The target is an acylphosphatase from Pseudoduganella, a small enzyme that hydrolyzes acyl phosphates. Its site lies mainly along two helices, where hydrophobic side chains sit among polar ones. The binder is a nanobody of 122 residues, numbered sequentially along the chain and not by an antibody scheme.

Target sequence: MAIRLIIEGTVQGVGFRHALATEATALGLDGWVCNRRDGTVEACLRGPQDQVEALAAWSRHGPPGARVTGLTRTVADDGEIAGNGFHIAATR

Starting binder: QVQLVESGGGLVQAGGSLRLSCAASGLTFSRSSLGWFRQAPGKEREFVAAITFLGLTFYADSVKGRFTISRDNSKNTQYLQMNSLKPEDTAVYYCAAGRPGRYYQESNYDYWGQGTQVTVSS

All structures and outcomes here are computed, and none is measured in an assay.

At the start, the binder's CDR2 loop makes most of the contacts. Its Thr52 side chain and Leu54 backbone hydrogen-bond to target Glu23, while Phe53 rests against target Thr22 and Glu23. Binder Leu54, Leu56 and Phe58 cover a patch that includes target Ala19, Leu27, Ala54, Leu55 and Trp58. In CDR3, Arg102 forms a backbone hydrogen bond with target Ala26, and Tyr103 lies against target Leu27 and hydrogen-bonds to Gln51. Each design is made from the running best and compared with it.

What is modeled first is F53I/Y104S, and it appears to impair binding severely. Binder position 53 loses the ring that covers target Thr22 and Glu23, and position 104 loses one that only grazes target Gln51. The variant cannot be placed reliably on the target, so neither swap can be singled out.

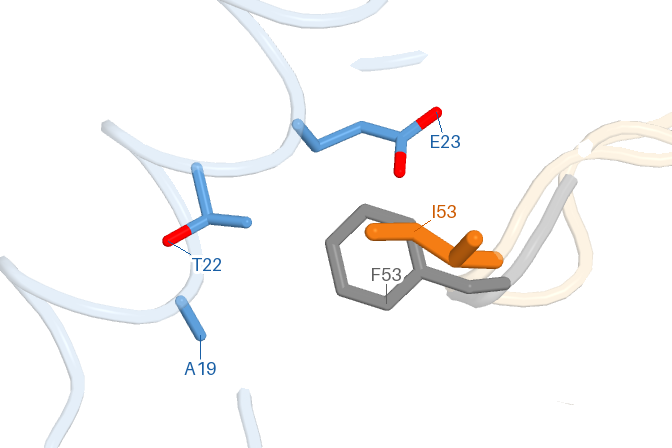
F53I beside target Ala19, Thr22 and Glu23, with the old side chain in gray, the new one in orange and target residues in blue. The close-ups each come from a single predicted structure, whose polar contacts are dashed; a bond that most other predictions lack is treated as absent in the text.

The predicted consequence of F53I/N108S is weakened binding. Binder Ile53 only brushes target Glu23, and position 108 in CDR3 makes no lasting contact as either residue. Reduced packing by the smaller side chain at 53 is a plausible cause in this setting.

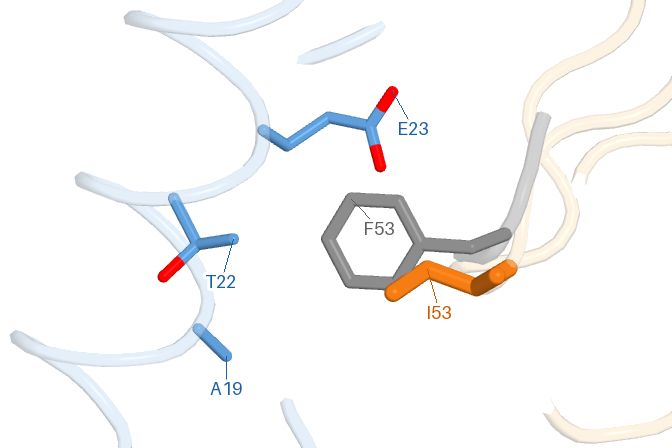
F53I with target Ala19, Thr22 and Glu23.

If T52K/L56Y/R102F is introduced, the computed verdict for binding is a large impairment. No dependable complex emerges. Lysine might seem to suit target Glu23, but it is much longer than the threonine that already bonds there, and tyrosine may crowd the space binder Leu56 fills beside target Trp58.

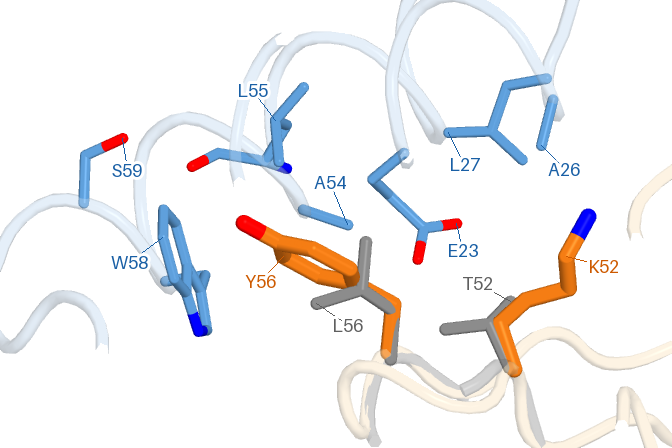
L56Y and T52K laid onto the earlier design's pose, near target Glu23, Leu27, Ala54, Leu55 and Trp58.

If F53I/P100A is engineered into this binder, the target is expected to find it a far looser partner. Binder Pro100 in CDR3 hardly reaches target Ala26, but proline restricts the backbone, so alanine could alter the loop as the ring at 53 is lost. With no trustworthy pose, this remains conjecture.

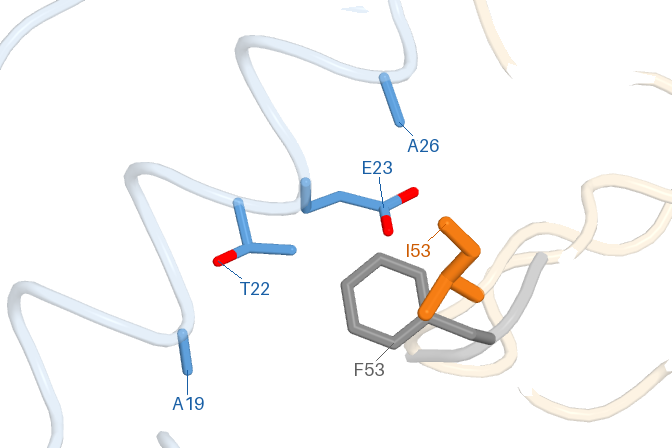
F53I near target Ala19, Thr22, Glu23 and Ala26.

The F53I/P100A/Y104S variant shows better predicted binding and becomes the running best. Binder Ile53 now rests on target Thr22 and hydrogen-bonds to Glu23 through its backbone. Binder Ala100 and Ser104 offer little direct contact, but their neighbors change roles: Gly101 takes over the backbone bond to target Ala26, while Arg102 gains a salt bridge to target Asp50 and a hydrogen bond to Gln51. Binder Phe58 and Tyr103 give up their packing against target Leu27.

Notice that F53I fares badly with either CDR3 swap alone. The two seem to cooperate, perhaps by letting the loop settle into a new arrangement.

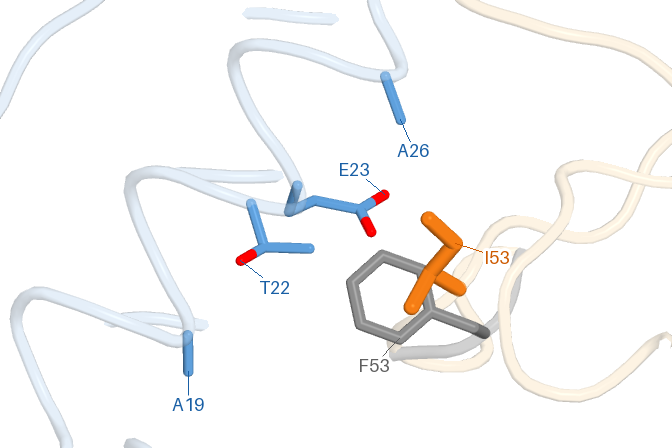
F53I alongside target Ala19, Thr22, Glu23 and Ala26.

What is modeled next is G55S/N108S, and it appears to enhance binding, so both swaps are carried forward. Neither binder position, 55 in CDR2 or 108 in CDR3, holds a steady contact with the target before or after. The contacts do not explain this gain.

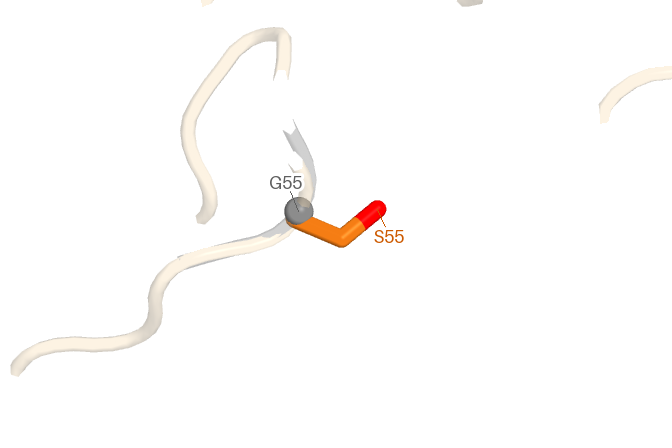
G55S, with no target residue close enough to be drawn.

The predicted consequence of S33R/T52S/L56S is greatly weakened binding. Serine keeps a hydroxyl at binder position 52 but lacks threonine's methyl group, and at 56 it removes the hydrophobic bulk lying against target Ala54 and Trp58. In CDR1, a long arginine replaces a serine that just skims target Ala26. Any of these could matter, and the variant's placement is uncertain.

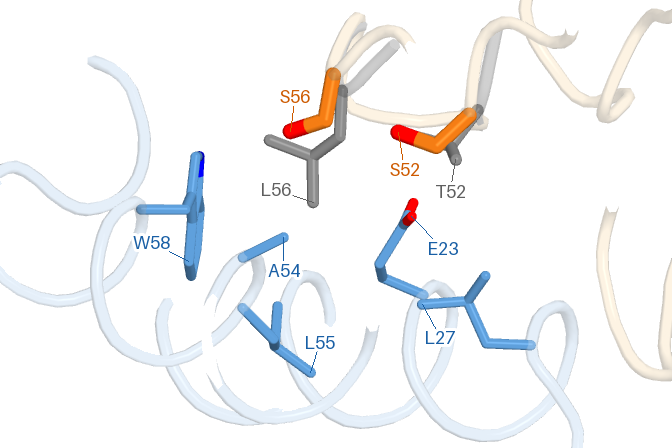
L56S and T52S laid onto the earlier design's pose, with target Glu23, Leu27, Ala54, Leu55 and Trp58.

If F58L/R99Y/R102M is introduced, the computed verdict is a severe loss of binding. In the running best, binder Arg99 hydrogen-bonds to the backbone of target Ala26, and binder Arg102 pairs with target Asp50. Methionine cannot form that salt bridge, and leucine at 58 offers less surface to target Gln51 and Ala54. These are likely costs, though no reliable pose confirms them.

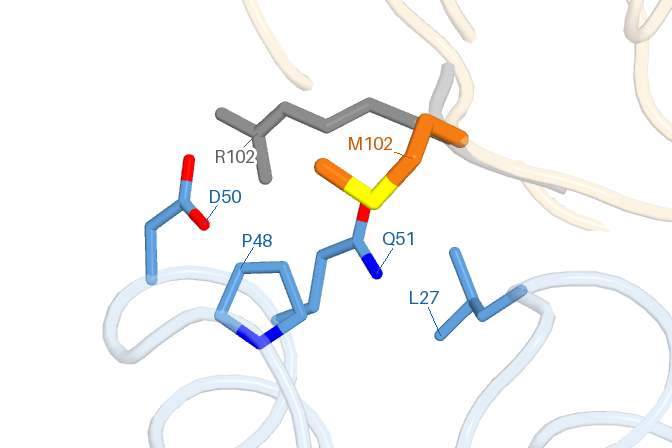
R102M laid onto the earlier design's pose, with target Leu27, Pro48, Asp50 and Gln51.

If I53F/L54I/R102N is built into the binder, the target is predicted to find it a much looser partner. Asparagine lacks the reach and charge that binder Arg102 presents to target Asp50. Isoleucine branches closer to the backbone than leucine, which may spoil the fit of binder position 54 against target Ala19, Glu23 and Trp58. The complex is too uncertain to check either idea.

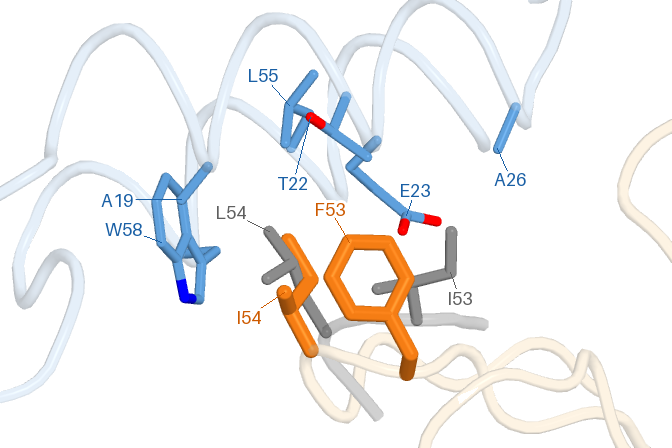
L54I and I53F near target Ala19, Thr22, Glu23 and Trp58.

The I53F/S55D variant shows much poorer predicted binding. Binder Phe53 keeps the backbone bond to target Glu23 and leans on Thr22, while binder Asp55 makes no stable contact and Arg102 slips off target Pro48. Such modest changes hardly explain so large a drop. An added negative charge in the loop facing target Glu23 may contribute.

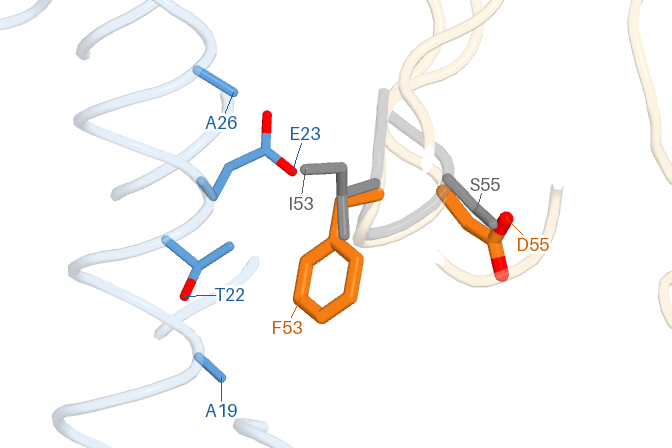
I53F and S55D with target Ala19, Thr22, Glu23 and Ala26.

What is modeled in this case is I53F/S104Y, and it appears to impair binding greatly. With both starting residues back, binder Phe53 again covers target Thr22 and Glu23, and binder Phe58 regains target Leu27. However, binder Arg99 loses its bond to target Ala26, and Arg102 loses its links to target Asp50 and Gln51. The recovered packing seems a poor trade for these polar contacts.

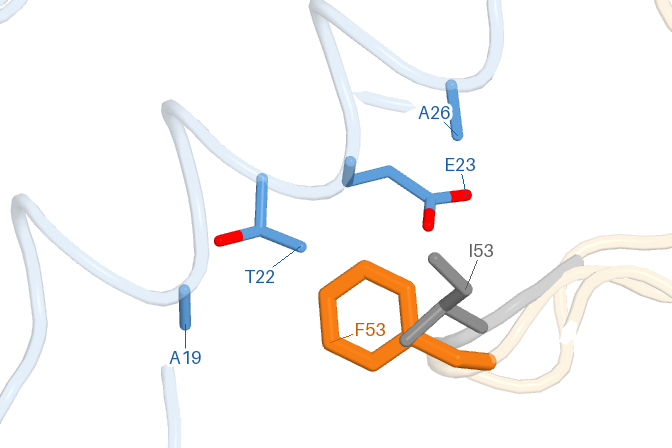
I53F beside target Ala19, Thr22, Glu23 and Ala26.

The expected consequence of L54D/L56I is sharply weakened binding. No convincing pose is found, but the chemistry suggests why. Aspartate at binder position 54 would put a negative charge on a hydrophobic patch, next to the like charge of target Glu23. The subtler change of shape at 56 cannot be judged separately.

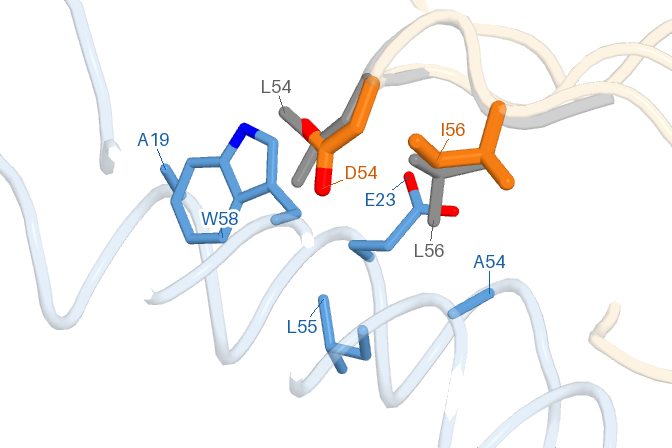
L54D and L56I laid onto the earlier design's pose, with target Ala19, Glu23, Ala54, Leu55 and Trp58.

If L54K/F58L is introduced, the predicted verdict for binding is again a large impairment. A positive charge at binder position 54 could complement target Glu23, but burying it beside Ala19 and Trp58 would probably be costly. The binder also loses its ring at 58, and it finds no well-defined position on the target.

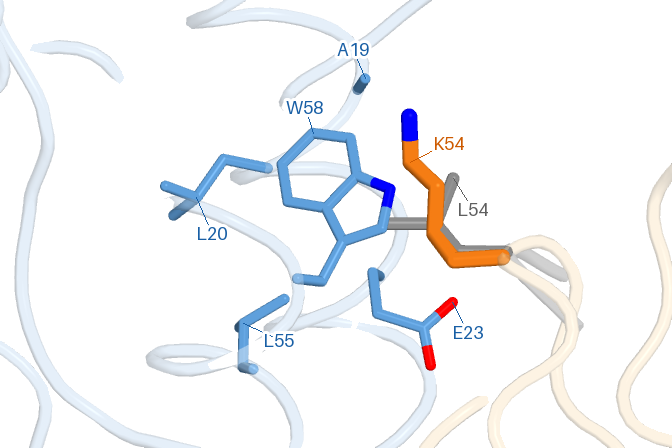
L54K laid onto the earlier design's pose, with target Ala19, Leu20, Glu23, Leu55 and Trp58.

If L54Y/F58W/Y103L is engineered in, the target is expected to find the binder a looser partner. The larger rings reach further, binder Tyr54 to target Thr22 and Pro63, and binder Trp58 to target Leu27 and Asp50. Binder Leu103 contacts target Ala26 in place of Asp50 and Gln51.

The pose shifts, binder Ile53, Arg99 and Gly101 lose their hydrogen bonds, and binder Asp61 approaches the like charge of target Asp50. Broader packing apparently does not make up for the disturbed polar contacts.

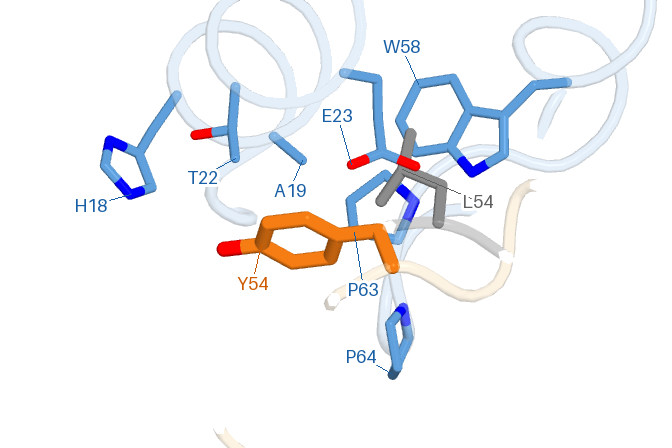
L54Y among target Ala19, Thr22, Glu23, Trp58 and Pro63.

The S33P/Q105L variant shows better computed binding and becomes the running best. Binder Pro33, like the serine before it, only grazes target Ala26, and position 105 in CDR3 has no persistent contact either way. Proline may stiffen CDR1 usefully, but the contacts offer no explanation, and neither swap is tested alone.

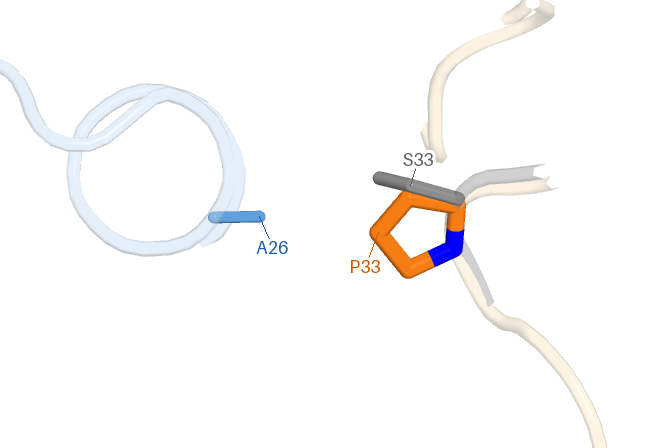
S33P near target Ala26.

What is modeled here is L56V/F58L/R99T, and it appears to damage binding badly. All three binder side chains shrink, and no secure pose results. Valine and leucine may underfill the surface around target Gln51, Ala54 and Trp58, while threonine is probably too short to reach the backbone of target Ala26.

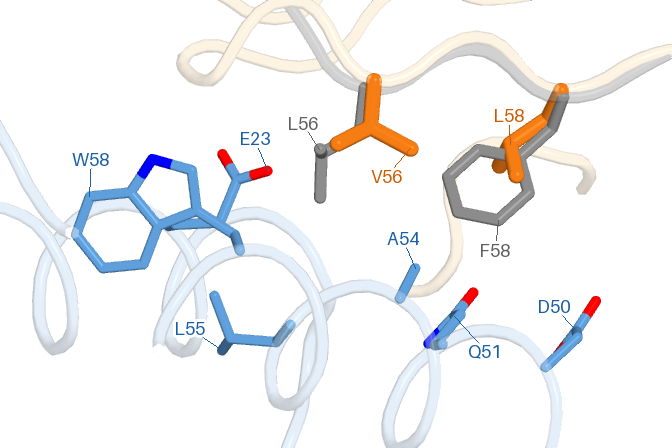
L56V and F58L laid onto the earlier design's pose, near target Gln51, Ala54, Leu55 and Trp58.

The predicted consequence of L54I/R102I/D110R is far weaker binding. The swaps reshape binder position 54 beside target Trp58, remove the charge that pairs with target Asp50, and reverse a CDR3 charge that has no regular contact with the target. The missing salt bridge is a reasonable suspect, but the pose is unresolved and the effects cannot be separated.

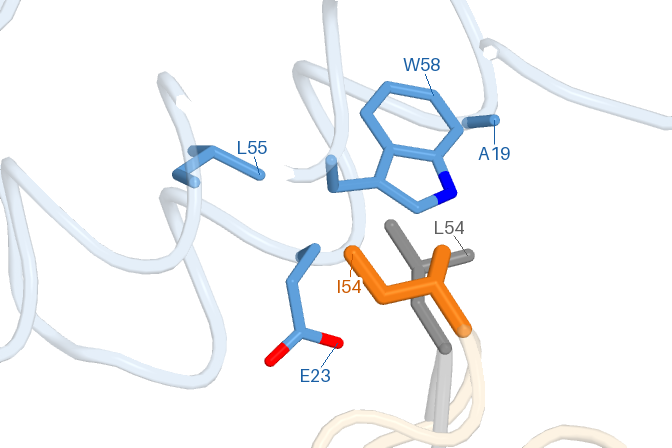
L54I with target Ala19, Glu23, Leu55 and Trp58.

The best design overall carries S33P/F53I/G55S/P100A/Y104S/Q105L/N108S. It is predicted to bind far better than the starting binder, and its interface is modeled with confidence.

Final binder: QVQLVESGGGLVQAGGSLRLSCAASGLTFSRSPLGWFRQAPGKEREFVAAITILSLTFYADSVKGRFTISRDNSKNTQYLQMNSLKPEDTAVYYCAAGRAGRYSLESSYDYWGQGTQVTVSS

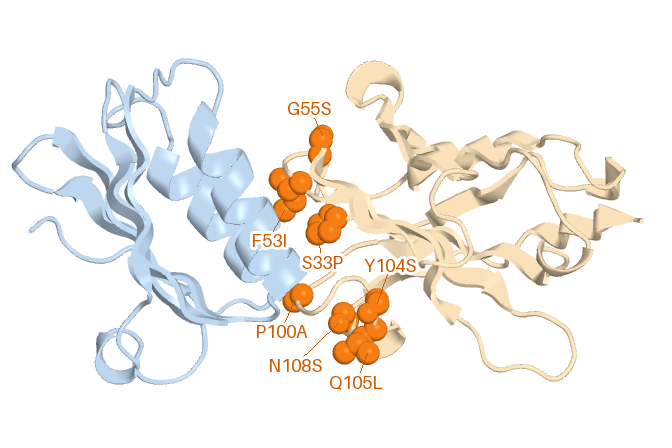
The whole final complex, with the target in pale blue, the binder in pale orange and the side chains that differ from the start as orange spheres.

Against this target, the predictions favor a hydrophobic CDR2 surface flanked by polar anchors. Binder Thr52 supplies a short hydroxyl side chain that, with the backbone of Ile53 and Leu54, holds target Glu23. Leucines at binder positions 54 and 56 fit around target Trp58, and phenylalanine at 58 covers target Gln51 and Ala54. In CDR3, Arg99 and Gly101 bond to the backbone of target Ala26, while the long, positive Arg102 and the aromatic Tyr103 engage target Asp50 and Gln51.

The predicted gains come mostly from swaps around these residues, notably small side chains at both 100 and 104 alongside Ile53. Because every design combines swaps, the needs of single positions remain inferences. With that caution, the predictions favor keeping both arginines and Thr52, and avoiding charge at 54, an acid at 55, or changes of size and shape at 54, 56 and 58.